Side-chain substitutions in a nanobody against a Bacteroides glycosyltransferase

The target is a glycosyltransferase family 2 protein from Bacteroides, and the binder is a 123-residue nanobody. All structures and binding effects described here are computed, and none is measured.

Target sequence: SPLISVIVPVYNAENYVAKTIDSVLDQTYRNFELILVDDGSEDQTKDILIKYASLHSRIKLICQSNQGQNRARETGANMAAGEYLFFLDADDLIKPLTLQALVDSSDNCRSDLVVSNIFL

Starting design: EVQLVESGGGLVQAGGSLRLFCAASGFTFSDYFMSWLRQAPGKRREWVALISSDGLRAYADSVKDRFTISRDNAKNTVSLQMNSLKPEDTAIYFCARLAGIGNVVNKRRGDYWGQGTQVTVSS

Co-folded model of the target and the binder:
Amino acid sequence: SPLISVIVPVYNAENYVAKTIDSVLDQTYRNFELILVDDGSEDQTKDILIKYASLHSRIKLICQSNQGQNRARETGANMAAGEYLFFLDADDLIKPLTLQALVDSSDNCRSDLVVSNIFL
Amino acid sequence: EVQLVESGGGLVQAGGSLRLFCAASGFTFSDYFMSWLRQAPGKRREWVALISSDGLRAYADSVKDRFTISRDNAKNTVSLQMNSLKPEDTAIYFCARLAGIGNVVNKRRGDYWGQGTQVTVSS
Repeated sequence: SPLISVIVPVYNAENYVAKTIDSVLDQTYRNFELILVDDGSEDQTKDILIKYASLHSRIKLICQSNQGQNRARETGANMAAGEYLFFLDADDLIKPLTLQALVDSSDNCRSDLVVSNIFL
Repeated sequence: EVQLVESGGGLVQAGGSLRLFCAASGFTFSDYFMSWLRQAPGKRREWVALISSDGLRAYADSVKDRFTISRDNAKNTVSLQMNSLKPEDTAIYFCARLAGIGNVVNKRRGDYWGQGTQVTVSS
């Protein structure tokens, strides 16, 4: 069961980040870490992220001054312990089987297959 | 046919520097994460660094702040600048095209890699 690092760069996402986090927490595949990188949010986002990190041991919160989405992804990637890196935007949702499908495709003796990020 | 050819390895004293190069052909280079892995005698292959198509870079803790990965999409090359080398960096270094596309990558599994280039760091 490979560890999957789900990396979410977050900036001023108070209206949608909770749904995104919930979609990761609802995954049927359980061997994941969720790395939230707050890129210097100025709204209620950071408070939301702190609350989630306090309630879920698989969530790691990293805060940085605003440096842009690409830099936030890089910060998350360098903290990731997983064999897979899965980059997810703070306003996107994934279906409950998304991570399981990723693992299943890599186990079937073919080259690794990228499972599409399912957006709602 | 996918080809990855490493070069730049050699013998260097501890504290020294070395730059590895990887020439890639046979695929759309700019679509893929590229990586360096290494294998010391008697040890499993370990991930060293990766670089995304957009230049996002990540490093194993053991080489962070000493190694720098870079790529040139126009020349289809990946390089690894290795500074402050230690005897424990001694290994065969492999350039790899990482499995995965888009927003998902397996950082420890290449679907293609080269034959490797030997780096030996003497004390």

Residues are numbered sequentially along each chain, not by an antibody scheme. The starting design lays its CDR3 along a target strand: binder Asn103, Val105 and Lys107 form backbone-to-backbone hydrogen bonds with target Phe87, Leu85 and the neighboring loop residue Glu83, respectively. Binder Val104 rests against the hydrophobic target residues Phe86 and Leu102, while binder Asn106 and Arg108 flank Glu83.

CDR2, from Leu56 to Tyr59, meets a helical stretch of the target that includes Arg73, Glu74, Ala77 and Asn78. Each design below is compared with the reference, the best design so far, which at first is the starting design.

1. After Y59N and V104K, the binder likely binds far more loosely, and the reference stays. In the reference, the backbone of binder Tyr59 hydrogen-bonds to target Asn78, and Val104 touches target Phe86 and Leu102. The variant has no reliable modelled pose. A charged lysine on that hydrophobic surface is a plausible cause, though this design cannot separate the substitutions.

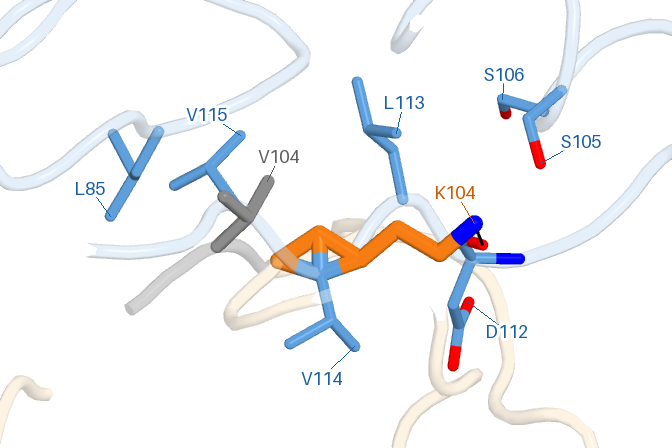
V104K is shown with the old side chain in gray, the new one in orange, and target residues including Leu85, Ser105, Ser106 and Leu113 in blue. The close-ups each come from a single predicted structure, whose polar contacts are dashed; the description keeps to bonds found in a majority of the models.

2. Seemingly, the affinity of the L56V and K107R variant is higher than that of the reference, and this design takes its place. The pose shifts. In CDR2, Val56 keeps leucine's contacts with target Arg73, Glu74 and Phe87 and adds Asn70. In CDR3, Arg107 gives up packing against target Glu83 but hydrogen-bonds to the backbone of Ala80 as well as Gly82. Arginine's broad guanidinium group may suit this loop's carbonyls, although either substitution could be responsible.

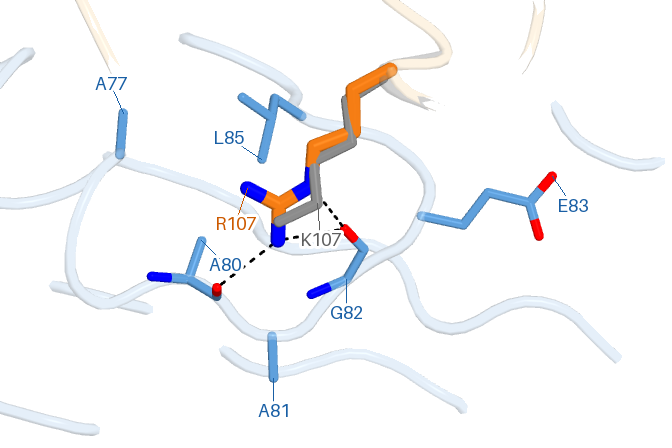
K107R is shown with target Ala77, Ala80, Ala81, Gly82, Glu83 and Leu85.

3. Y59D likely leaves complex formation about unaffected, and it is not carried forward. Although the pose shifts, binder Asp59 makes the same hydrogen bond to target Asn78 as tyrosine does. That bond uses the CDR2 backbone, which probably explains why so different a side chain is tolerated.

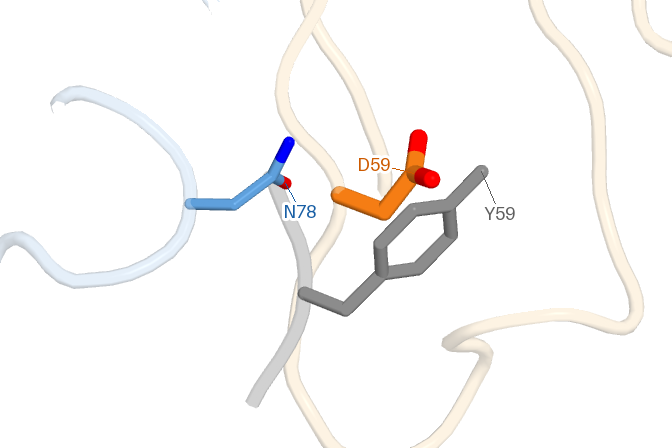
Y59D is shown with target Asn78.

4. R57T seems to hurt predicted binding, so arginine stays. Binder Thr57 preserves the bonds from the CDR2 backbone to target Glu74 and Asn78, but loses the salt bridge that Arg57 makes with Glu74. Removing that charge pairing is a reasonable explanation, since threonine is short and neutral.

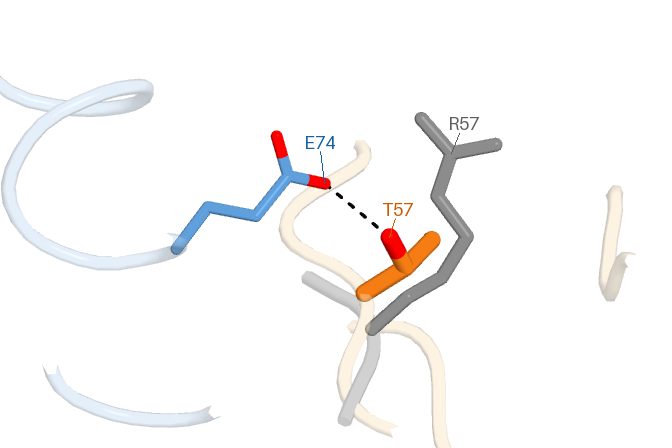
R57T is shown with target Glu74.

5. In the G100I and N103M variant, the binder's hold on the target is predicted to be much weaker, and neither CDR3 substitution is kept. Binder Gly100 has no lasting target contact, whereas Asn103 lies against target Phe87 and bonds to its backbone through both main chain and side chain. Methionine cannot reproduce that side-chain bond. This may matter, but the variant cannot be placed with confidence, and Ile100 may contribute too.

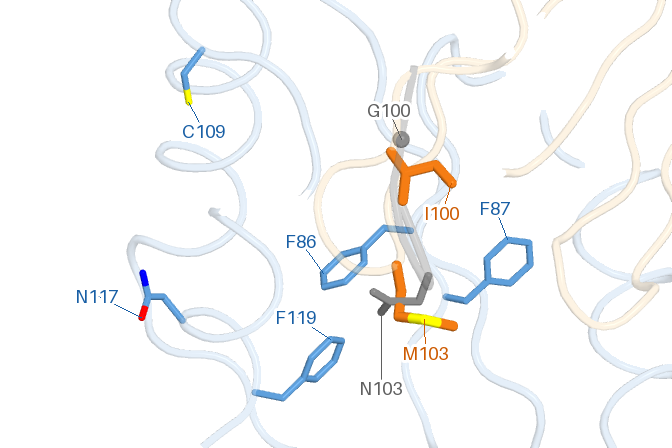
N103M and G100I are shown with target Phe86, Phe87, Cys109, Asn117 and Phe119.

6. With N103Q, the modelled complex seems more loosely bound, and the reference is unchanged. Binder Gln103 retains the backbone pairing and packing with target Phe87, but the side-chain hydrogen bond disappears and the pose shifts. Glutamine carries the same amide one carbon farther out, which suggests that this position needs asparagine's particular reach.

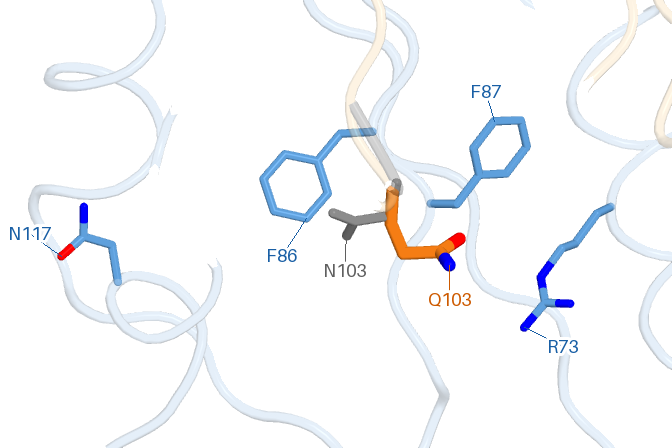
N103Q is shown with target Arg73, Phe86, Phe87 and Asn117.

7. After R107L and R108D, the binder likely binds much more loosely, and both are dropped. In the reference, binder Arg107 bonds to the backbone of target Ala80 and Gly82, and Arg108 forms a salt bridge with target Glu83. No dependable pose emerges for the variant. Leucine's side chain cannot donate hydrogen bonds and aspartate may repel Glu83, so either could be at fault.

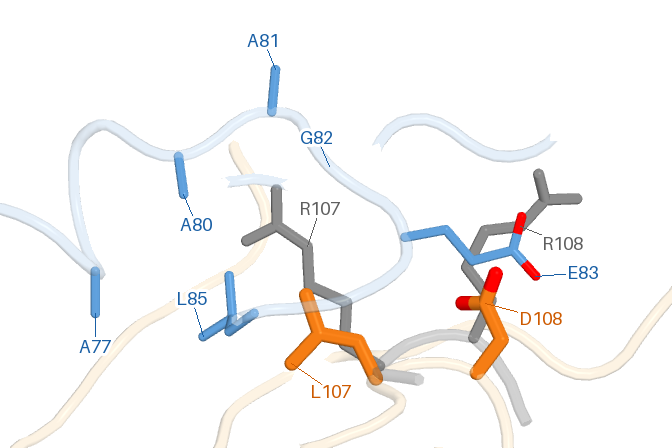
R107L and R108D are shown with target residues including Ala80, Gly82, Glu83 and Leu85.

8. The A99G and N103S variant's computed affinity is seemingly far lower than that of the reference, which stays. Binder Ala99 has no persistent target contact, and the variant's pose is too uncertain to read. Serine may be too short to bond to target Phe87 as Asn103 does, while glycine could also make CDR3 floppier.

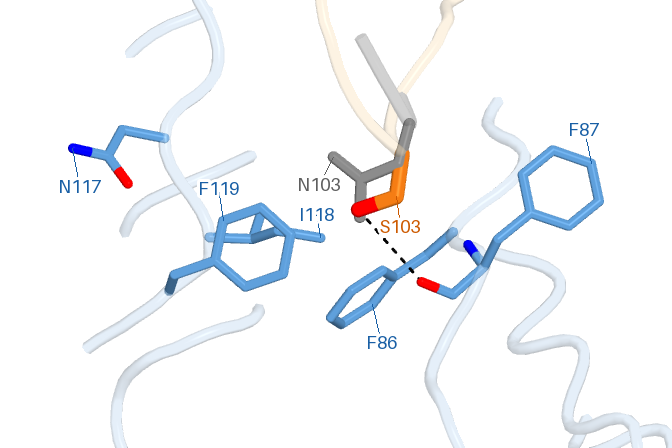
N103S is shown with target Phe86, Phe87, Asn117, Ile118 and Phe119.

9. Combining V56I and R107G likely disfavors complex formation strongly, and the design is set aside. It yields no trustworthy pose. Isoleucine adds little bulk where binder Val56 meets the target helix, whereas glycine removes the whole side chain that reaches target Ala80 and Gly82. The latter looks more damaging, though it is not tested alone.

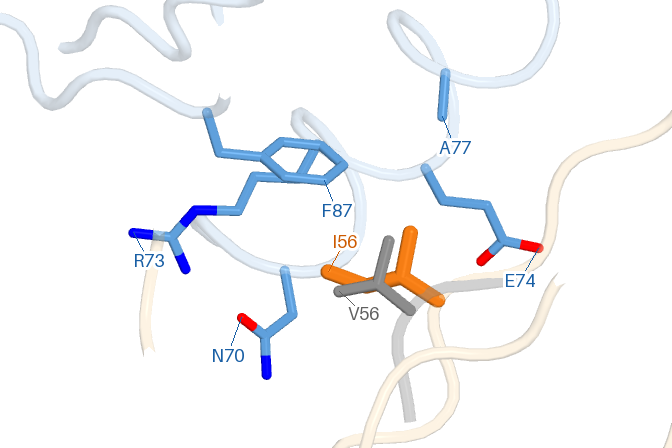
V56I is shown with target Asn70, Arg73, Glu74, Ala77 and Phe87.

10. The pair V104A and R107E seems to hurt predicted binding badly, and neither is retained. With no reliable pose, only the old contacts offer clues. Alanine would cover less of target Phe86 and Leu102, and glutamate would replace a hydrogen-bond donor with a negative charge near target Glu83.

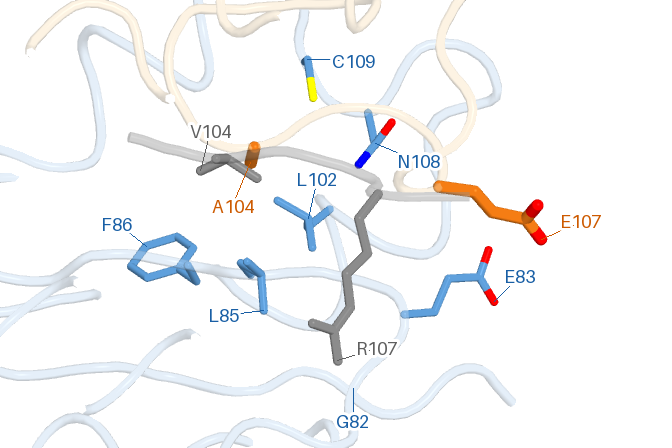
R107E and V104A are laid onto the earlier design's pose, with target residues including Gly82, Glu83, Phe86 and Leu102.

11. In the G100Q variant, the binder's hold is expected to be stronger, and this design becomes the reference. Like glycine, Gln100 makes no stable contact with the target. Elsewhere, binder Val104 gains packing against target Tyr84, and binder Asn103 loses its packing against Phe87. These contacts do not clearly explain the gain; an effect on the shape of CDR3 is possible.

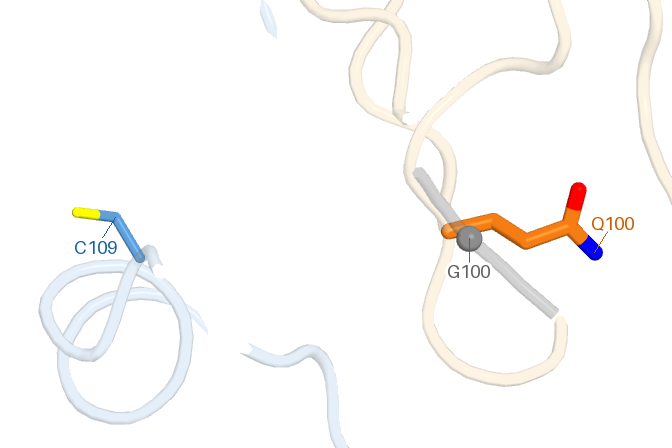
G100Q is shown with target Cys109.

12. With R108W and G110A, the modelled complex seems more tightly bound, and both enter the reference. Binder Trp108 lies against target Glu83 as arginine does, so a positive charge appears dispensable here. Binder Ala110 only grazes target Leu113, but the intervening Arg109 gains hydrogen bonds to the backbone of target Ser106 and Cys109. The substitutions may help position their neighbor, with their separate shares unknown.

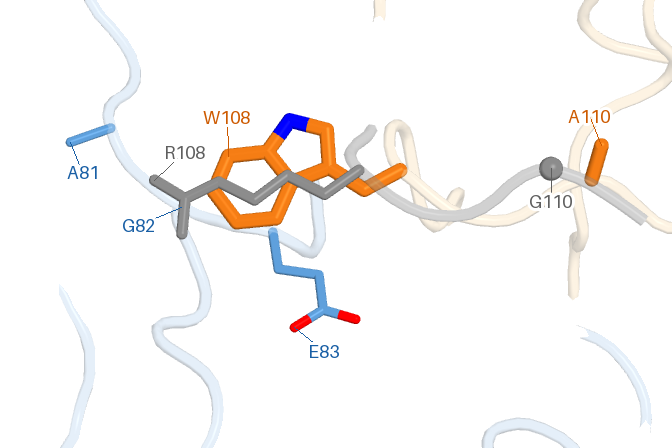
R108W and G110A are shown with target Ala81, Gly82 and Glu83.

13. After V56Y and V104Y, the binder likely binds far more loosely, so both valines stay. Binder Tyr56 adds contact with target Phe87, and Tyr104 reaches target Ile4 and Val103. The pose shifts and other contacts appear, but binder Val105 loses its packing against target Leu85, and Arg109 loses its bonds to target Ser106 and Cys109. The bulky rings may displace the binder from interactions worth more than those gained.

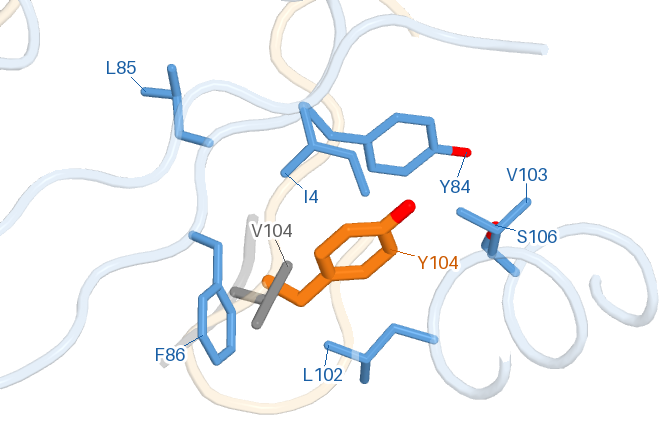
V104Y is shown with target residues including Ile4, Tyr84, Phe86, Leu102 and Val103.

14. Seemingly, the Y59N variant's predicted affinity is about the same as that of the reference, which keeps tyrosine. The backbone bond to target Asn78 survives. The pose shifts, and binder Arg109 loses its bond to target Cys109 and framework Trp113 its contact with target Ile118, at no evident cost. This tolerance points to V104K as the likelier problem in the first design.

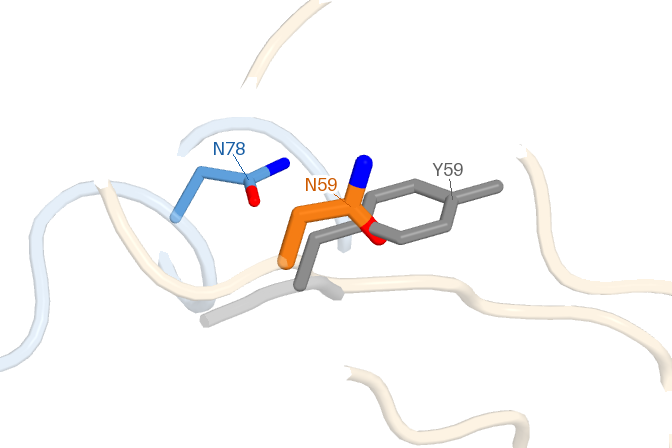
Y59N is shown with target Asn78.

15. V105H likely disfavors complex formation strongly, and it is not kept. Binder Val105 pairs with the backbone of target Leu85 and packs against that residue, while the variant has no convincing pose. Valine favors strand geometry, and the larger, more polar histidine may disturb both pairing and packing.

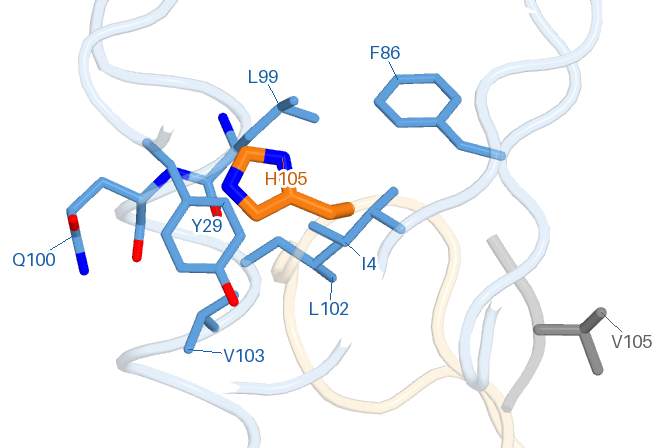
V105H is laid onto the earlier design's pose, with target residues including Ile4, Phe86, Leu99 and Leu102.

The best design overall is design 12, which carries L56V, G100Q, K107R, R108W and G110A. It is predicted to bind far better than the starting design, and its interface is modelled with confidence.

Final design: EVQLVESGGGLVQAGGSLRLFCAASGFTFSDYFMSWLRQAPGKRREWVALISSDGVRAYADSVKDRFTISRDNAKNTVSLQMNSLKPEDTAIYFCARLAQIGNVVNRWRADYWGQGTQVTVSS

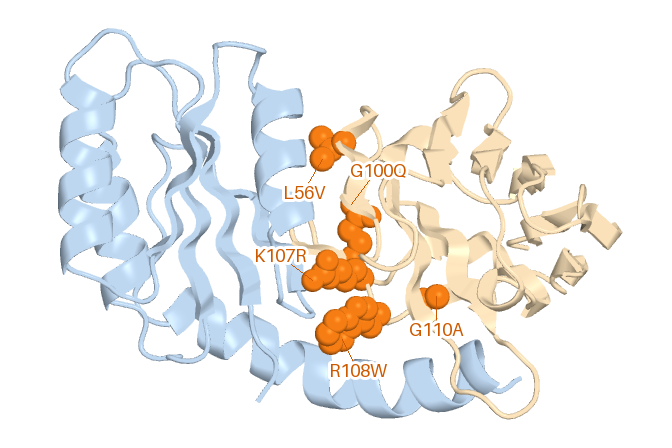
The whole final complex is shown with the target in pale blue, the binder in pale orange, and side chains that differ from the start as orange spheres.

Against this target, the predictions favor a CDR3 paired along target Glu83 to Phe87. On the binder, that means asparagine at 103 for its short amide, compact hydrophobic valines at 104 and 105, and a long hydrogen-bond donor such as arginine at 107. They also favor Gln100, and Trp108 together with Ala110, a combination in which Arg109 reaches the target backbone.

In CDR2, the favored design has valine at 56 and arginine at 57 near target Glu74, while position 59 binds through its backbone and tolerates aspartate or asparagine. The predictions argue against threonine at 57, glutamine at 103 and histidine at 105. Less directly, because the evidence comes from paired substitutions, they warn against methionine or serine at 103, charged, tiny or bulky residues at 104, tyrosine at 56, losing the donor at 107, and acidic side chains beside target Glu83.